# A nanobody against a TACK group ribonucleoprotein

The site on this ribonucleoprotein from the TACK group of archaea poses a mixed chemical problem. It is built largely from β-strands, where greasy isoleucines and tyrosines lie among charged side chains and backbone groups available for hydrogen bonding. A binder has to cover the nonpolar surface without leaving the polar groups beside it unsatisfied.

The target sequence is: MQNLKPFQIETGKKPMEELLKLIGSPVLVKLKNGMSYKGNLVKIDNYMNIYLQNAEEYDDNEKQIASYGDIIIRGNNILYVINPSLA

The starting nanobody is: QVQLQESGGGLVQAGGSLRLSCAASGTISSIDAMGWYRQAPGKEREFVATILTERLIEYADSVKGRFTISRDNAKNTVYLQMNSLKPEDTAVYYCAVDKGDIITHEPNYDYWGQGTQVTVSS

Structure prediction before any mutation:
């Protein structure tokens, strides 16, 4: 009997593939709540949770609020991730 | 609301092992961060370990290679296996859960247990 293959959901974007390209790079991570985090992207998981080194927290006016060292950012709260040097 | 109950603390000789458990109840989910902190007398509460997923685990430098955090999402329980214990590991160990947008090493998790004493004699 032929086994049915898992259904693949087609999406308009592939966030995991784009995020994987940024591993090892400085990134800016914007959250849905307006806060931003700059740091070095080191790890991700299957839920697009990300691990940043040397993370700095910024408010919606780009004012630095805090420095954390290493943090984990929940993937479901991320609005976008960019490498700011490519702007 | 999340309630946390630690267990497994006690007195152990240096070089020994203990396994801490923390059962969570209430509004807890598999995507909440769970972690361990400790506080020795006269010191600030310090980060020990956190787990968000099996691929996103962090340890304090002072415990790397000796301690292992794990979780059982079916039981909403986080564990801390502590090996090669040293007298400087003596502290009250606290379980914590965080639902925030970011998870840091700061002792600012949303929910905390009552703590369990670990005493390591030389």
């Amino acid at each position: 009997m032929q086994n049915l293959k898992p259904f693949q959901i087609e999406t308009g974007k592939k966030p995991m593939e784009e995020l994987l390209k940024l591993i090892g790079s400085p990134v800016l991570v914007k959250l849905k709540n307006g806060m931003s985090y700059k740091g070095n992207l080191v790890k991700i998981d299957n839920y697009m949770n990300i691990y940043l080194q040397n993370a700095e927290e910024y408010d919606d006016n780009e004012k630095q609020i805090a420095s954390y060292g290493d943090i984990i950012i929940r993937g479901n709260n991320i609005l976008y991730v960019i490498n700011p040097s490519l702007a | 609301q999340v309630q946390l109950q630690e267990s497994g603390g006690g007195l152990v000789q240096a070089g020994g092992s203990l396994r801490l458990s923390c059962a969570a109840s209430g509004t807890i989910s598999s995507i909440d961060a769970m972690g361990w902190y400790r506080q020795a007398p006269g010191k600030e509460r310090e980060f020990v370990a956190t787990i968000l997923t099996e691929r996103l685990i962090e340890y304090a430098d002072s415990v790397k290679g000796r301690f292992t955090i794990s979780r059982d999402n079916a039981k909403n329980t986080v564990y801390l296996q502590m090996n090669s214990l040293k007298p400087e590991d003596t502290a009250v160990y606290y379980c914590a859960v965080d639902k925030g947008d970011i998870i840091t090493h700061e002792p600012n998790y949303d929910y905390w247990g009552q703590g369990t004493q670990v005493t390591v004699s030389s």

All structures and binding verdicts here come from computation, not measurement. Residues are numbered sequentially along each chain, not by an antibody scheme.

In the starting model, the binder's CDR2 lies against the target's Lys43, Asp45, Asn49, Tyr51 and Ile72. CDR3 pairs backbone to backbone with the target's Ile72 and Arg74, and CDR1 also reaches Arg74. Each round makes one mutation in the binder's best design so far.

## Round 1: p.Gly100Glu

The p.Gly100Glu mutant should bind the target less avidly than the starting design. In CDR3, the backbone of Gly100 hydrogen-bonds to the target's Arg74, whereas glutamate only grazes that arginine and forms no salt bridge. The binder's Ile57 and Ile102 gain contacts, but its Asp101, Ile102 and Ile103 lose their hold on the target's Asn33, Tyr68 and Arg74, respectively. The loop may depend on glycine's backbone freedom, so Gly100 stays.

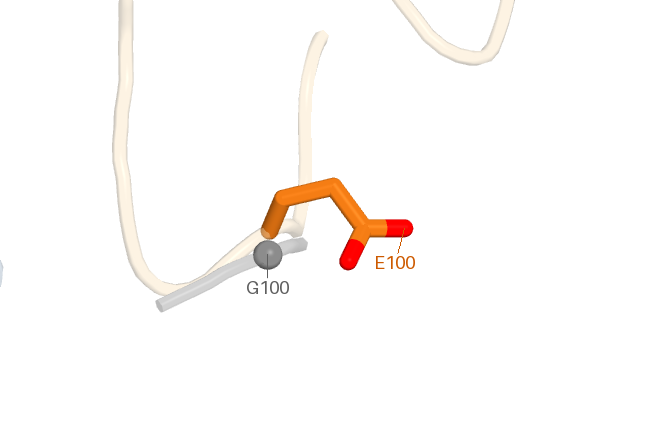
Close-up of p.Gly100Glu, with the old side chain gray and the new one orange; target residues are blue in these views, but none is near enough to be drawn here. The close-ups each come from a single predicted structure, whose polar contacts are dashed; the text goes by what most predictions agree on, which may be fewer bonds.

## Round 2: p.Leu52Trp

The p.Leu52Trp variant is predicted to bind far worse than the best design so far. Leu52, in CDR2, rests against the target's Asn49. With tryptophan there, the complex cannot be modelled with confidence, so there are no new contacts to read. The space may be fitted closely to leucine, which is kept.

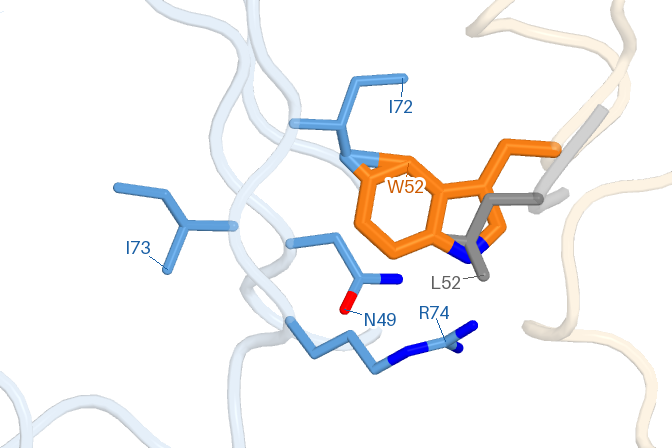
Close-up of p.Leu52Trp with the target's Asn49, Ile72, Ile73 and Arg74.

## Round 3: p.Ala33Tyr

With p.Ala33Tyr installed, the nanobody is expected to be a much inferior binder. Ala33, in CDR1, hardly reaches the target's Arg74. Tyrosine presses against the target's Ile72 and Arg74 and hydrogen-bonds to their backbone, while the binder's Asp32 gains a salt bridge to Arg74.

These gains come where CDR3 already binds, and the binder's Ile103 loses its packing against Arg74. The ring may be competing with that loop. Alanine stays.

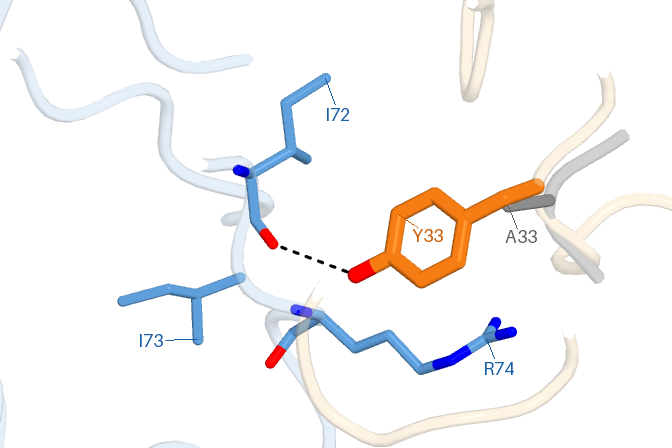
Close-up of p.Ala33Tyr with the target's Ile72, Ile73 and Arg74.

## Round 4: p.Thr104Ile

The p.Thr104Ile mutant should bind less avidly than the best design so far. Threonine and isoleucine at this CDR3 position both lie against the target's Tyr68 and Ile71, so the contacts do not explain the drop. Although those neighbours are largely nonpolar, threonine's smaller size or its hydroxyl may suit the spot, and it is retained.

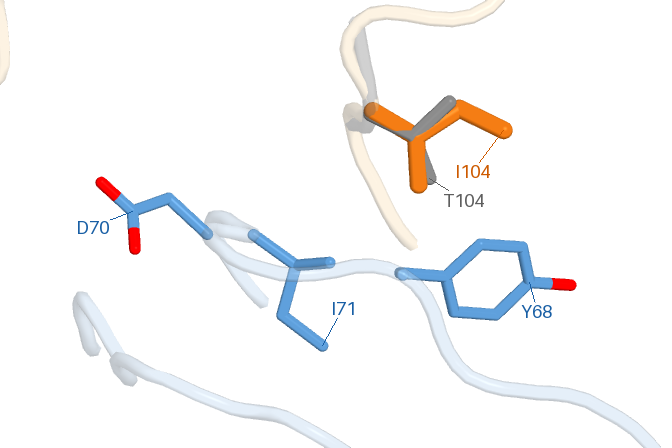
Close-up of p.Thr104Ile with the target's Tyr68, Asp70 and Ile71.

## Round 5: p.His105Arg

The p.His105Arg variant is predicted to bind better than the best design so far. His105, in CDR3, only brushes the target's Asp70, while the longer, positively charged arginine forms a salt bridge with it. The binder's Ile57 also gains a backbone hydrogen bond to the target's Lys43.

Asp70 lies near the binder's Glu58 in the starting model, so the added positive charge may also ease repulsion between those acids. Arg105 is carried forward.

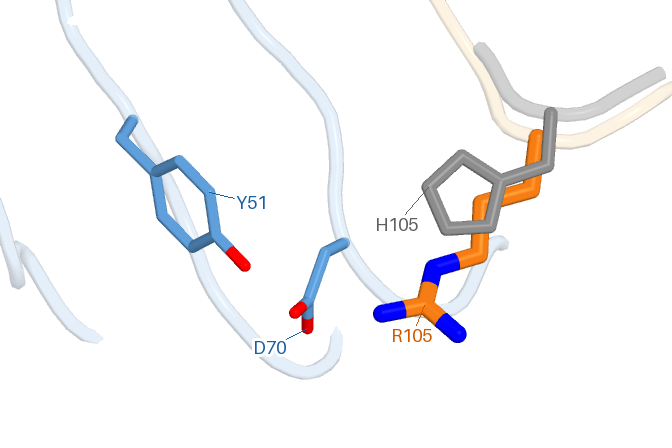
Close-up of p.His105Arg with the target's Tyr51 and Asp70.

## Round 6: p.Leu56Asp

With p.Leu56Asp installed, the nanobody is expected to bind far more weakly than the best design so far. Leu56, in CDR2, nestles among the target's Lys43, Asp45, Asn49 and Ile72, and the aspartate variant yields no reliable docked structure. Despite its polar neighbours, this position probably needs a nonpolar side chain. Aspartate shortens it and would place a negative charge near Asp45. The mutation is dropped.

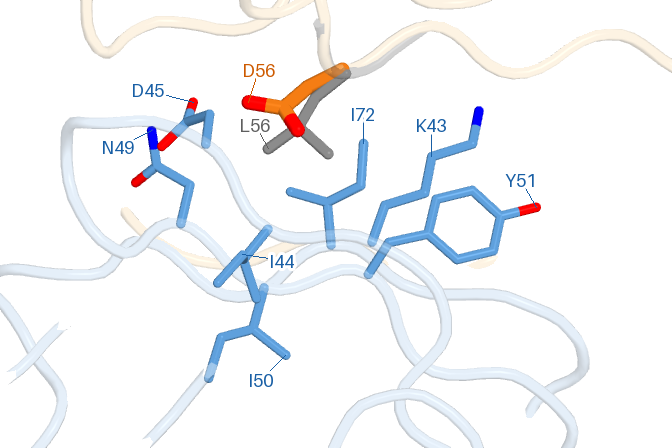
Close-up of p.Leu56Asp laid onto the earlier design's pose, with target residues including Lys43, Asp45, Asn49 and Ile72.

## Round 7: p.Thr104Leu

The p.Thr104Leu mutant should bind less avidly than the best design so far. Leucine keeps threonine's contacts with the target's Tyr68 and Ile71. Elsewhere, the binder's Arg105 settles against the target's Asp70, while its Leu56 slips away from the target's Ile72.

Isoleucine shares threonine's β-branching and leucine does not, yet both fall short. That suggests size or polarity matters more than branching here. Thr104 stays.

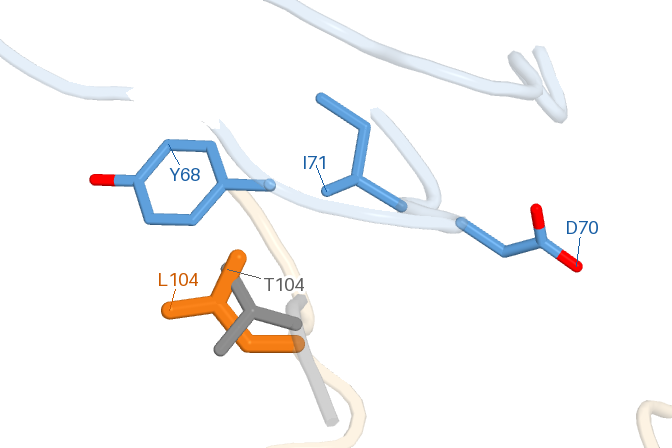
Close-up of p.Thr104Leu with the target's Tyr68, Asp70 and Ile71.

## Round 8: p.Ile102Lys

The p.Ile102Lys variant is predicted to bind far worse than the best design so far. Ile102, in CDR3, sits against a hydrophobic patch formed by the target's Tyr37, Tyr68 and Ile73. Lysine still touches the tyrosines and adds a salt bridge to the target's Glu57, but loses Ile73. The ion pair apparently cannot make up for a poorer nonpolar fit, and isoleucine is kept.

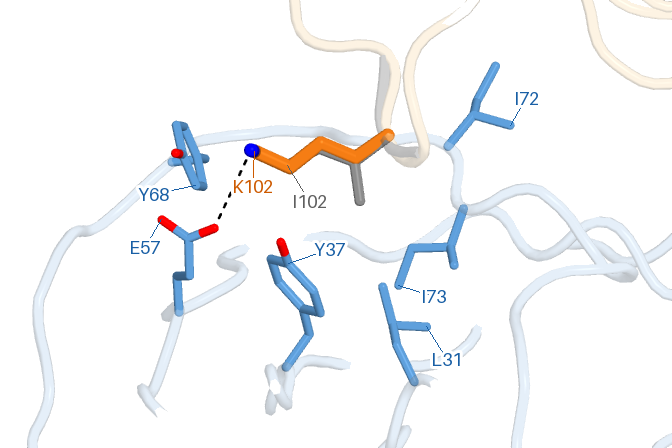
Close-up of p.Ile102Lys with target residues including Tyr37, Glu57, Tyr68 and Ile73.

## Round 9: p.Leu56Met

With p.Leu56Met installed, the nanobody is expected to be a superior binder to the best design so far. Methionine keeps leucine's contacts with the target's Lys43, Asp45, Asn49 and Ile72, and extends to Ile44, Ile50 and Tyr51. The binder's Leu52 also comes to rest against the target's Arg74.

A longer, flexible, uncharged side chain seems to fill this stretch of strand surface more completely, which fits the poor showing of the short, charged aspartate. Met56 is carried forward with Arg105.

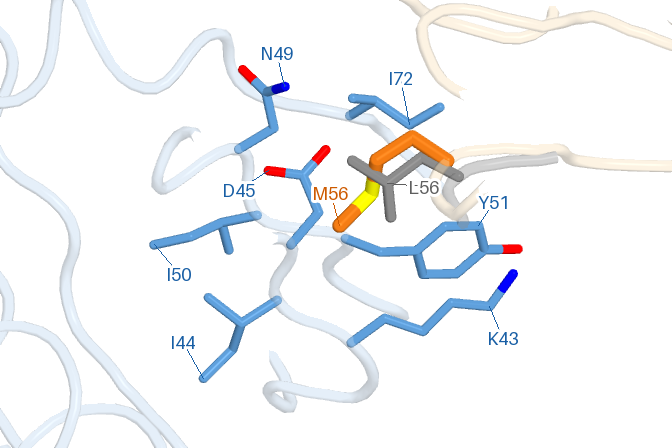
Close-up of p.Leu56Met with the target's Lys43, Ile44, Asp45, Asn49, Ile50, Tyr51 and Ile72.

## Round 10: p.Leu52Ser

The p.Leu52Ser mutant should bind far less avidly than the best design so far. Leu52 now lies against both Asn49 and Arg74 of the target, and with serine the model finds no dependable binding arrangement. Serine probably leaves a gap where tryptophan would crowd, pointing to a need for a medium-sized nonpolar residue. Leucine stays.

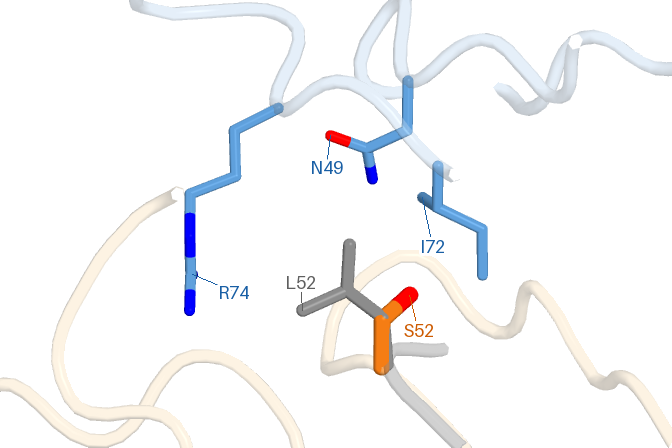
Close-up of p.Leu52Ser laid onto the earlier design's pose, with the target's Asn49, Ile72 and Arg74.

## Round 11: p.Ile102Tyr

The p.Ile102Tyr variant is predicted to bind far worse than the best design so far. Isoleucine's fit against the target's Tyr37, Tyr68 and Ile73 gives way to a complex too uncertain to interpret. Aromatic neighbours do not guarantee room for another ring, and this patch may need a compact aliphatic shape. The mutation is set aside.

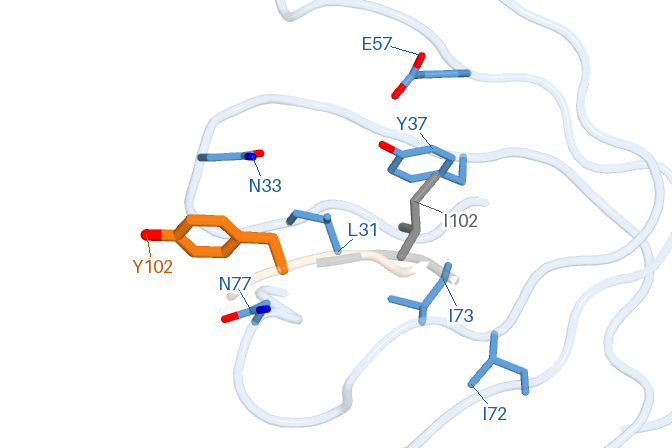
Close-up of p.Ile102Tyr laid onto the earlier design's pose, with target residues including Leu31, Tyr37, Glu57 and Ile73.

## Round 12: p.Arg55Tyr

With p.Arg55Tyr installed, the nanobody is expected to bind about as well as the best design so far. Both side chains at this CDR2 position lean on the target's Asp45. Tyr55 adds a backbone hydrogen bond to the target's Lys43, while the binder's Thr53 loses touch with the target's Tyr47. A positive charge seems dispensable here despite the nearby acid. With no clear gain, Arg55 stays.

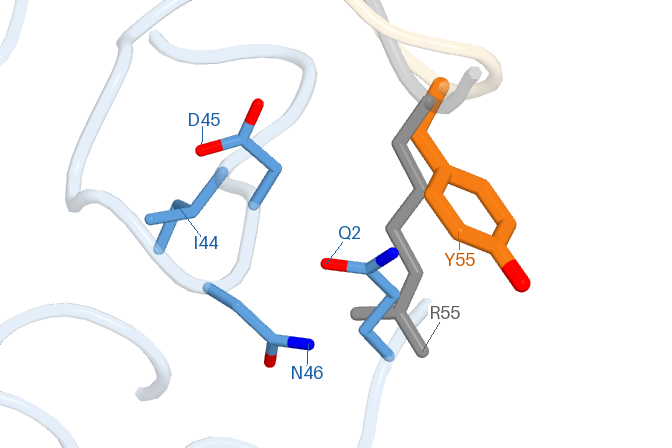
Close-up of p.Arg55Tyr with the target's Gln2, Ile44, Asp45 and Asn46.

## Round 13: p.Thr50Val

The p.Thr50Val mutant should bind about as avidly as the best design so far. Thr50, in CDR2, just skims the target's Ile72, and valine makes no consistent contact. The binder's Ile103 also loses its packing against the target's Arg74, without evident cost. Exchanging a hydroxyl for a methyl seems to matter little at this marginal position, and threonine is kept.

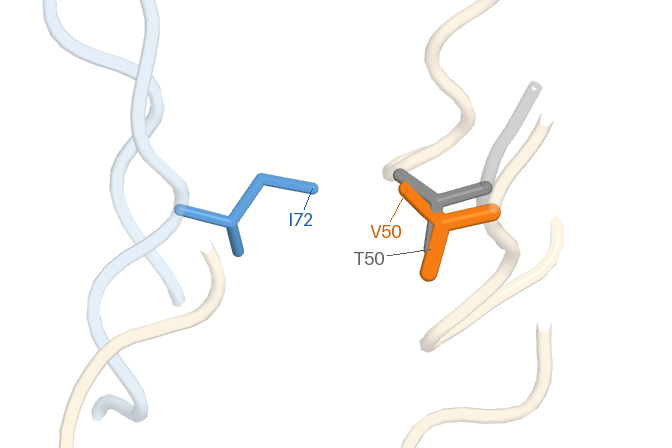
Close-up of p.Thr50Val with the target's Ile72.

## Round 14: p.Thr53Asn

The p.Thr53Asn variant is predicted to be roughly equivalent to the best design so far. Thr53, in CDR2, hydrogen-bonds to the target's Asp45 and touches Tyr47, and asparagine keeps only the hydrogen bond. The binder's Glu106 gains contact with the target's Tyr68, while its Leu52 loses the target's Arg74. The preserved bond may be why either small polar residue serves. Thr53 stays.

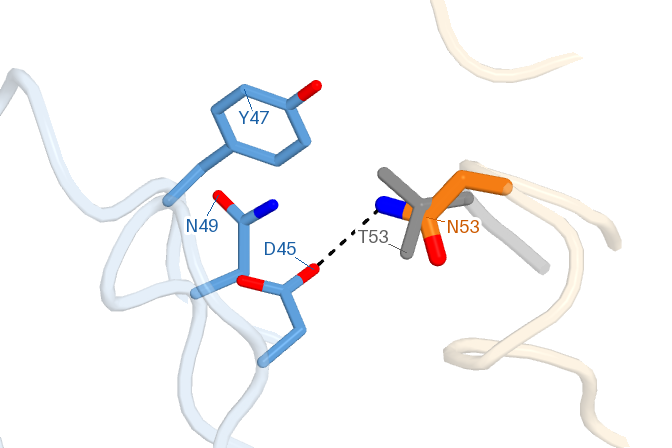
Close-up of p.Thr53Asn with the target's Asp45, Tyr47 and Asn49.

## Round 15: p.Ile102Asn

With p.Ile102Asn installed, the nanobody is expected to be a much inferior binder to the best design so far. A polar amide replaces the hydrocarbon facing the target's Tyr37, Tyr68 and Ile73, and no trustworthy complex emerges. Asparagine is close to isoleucine in size, so avoiding bulk is not enough. Together with lysine and tyrosine, it suggests that the patch needs both nonpolar character and the proper shape. Ile102 is retained.

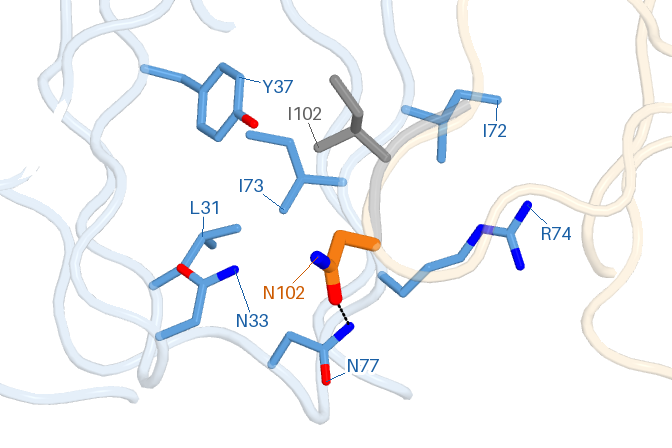
Close-up of p.Ile102Asn laid onto the earlier design's pose, with target residues including Leu31, Asn33, Tyr37 and Ile73.

## Round 16: p.Gly100Leu

The p.Gly100Leu mutant should bind less avidly than the best design so far. In this background, glycine and leucine alike make only glancing contact with the target's Arg74, so the contacts offer no explanation. A charged and a nonpolar replacement have both fallen short, consistent with glycine helping to shape CDR3. It stays.

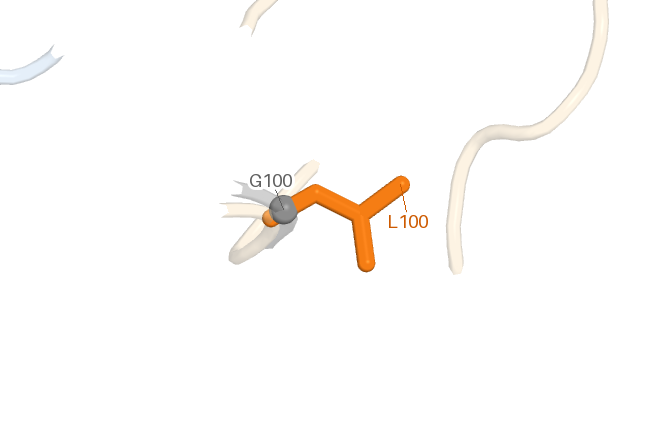
Close-up of p.Gly100Leu, with no target residue near enough to be drawn.

## What this target asks of a binder

The best design overall carries p.His105Arg and p.Leu56Met. It is predicted to bind far better than the starting nanobody, and its interface is modelled with confidence.

Its sequence is: QVQLQESGGGLVQAGGSLRLSCAASGTISSIDAMGWYRQAPGKEREFVATILTERMIEYADSVKGRFTISRDNAKNTVYLQMNSLKPEDTAVYYCAVDKGDIITREPNYDYWGQGTQVTVSS

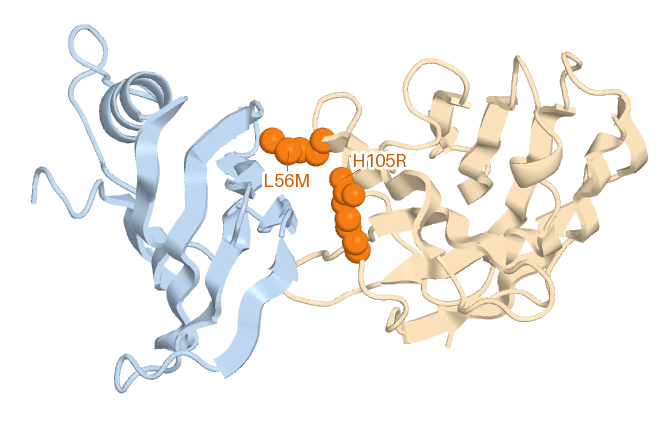
The whole final complex, with the target pale blue, the binder pale orange and the side chains that differ from the start as orange spheres.

The predictions favor a binder anchored by well-fitted nonpolar side chains. These are Ile102 against the target's Tyr37, Tyr68 and Ile73, Leu52 against its Asn49 and Arg74, and a long, flexible Met56 across the strands bearing Lys43, Tyr51 and Ile72. Every polar, charged or aromatic replacement tried at these positions brings a large predicted loss.

Around those anchors, the binder's Asp101 and Ile103 pair with the backbone of the target's Arg74 and Ile72, and Asp101 also hydrogen-bonds to the target's Asn33 and Asn77. Neither binder residue is mutated here, so their importance is inferred from the structures. The predictions favor glycine at binder position 100, threonine at 104 and arginine at 105, although the arginine's salt bridge to the target's Asp70 is not among the final model's main contacts. Binder positions 50, 53 and 55 each tolerate the one substitution tried, with 53 keeping its hydrogen bond to the target's Asp45.

The predictions disfavor a bulky ring at binder position 33, larger hydrophobic residues at 104, and trading a snug nonpolar fit for a salt bridge. On this surface, new contacts appear to help only when the existing anchors stay well seated.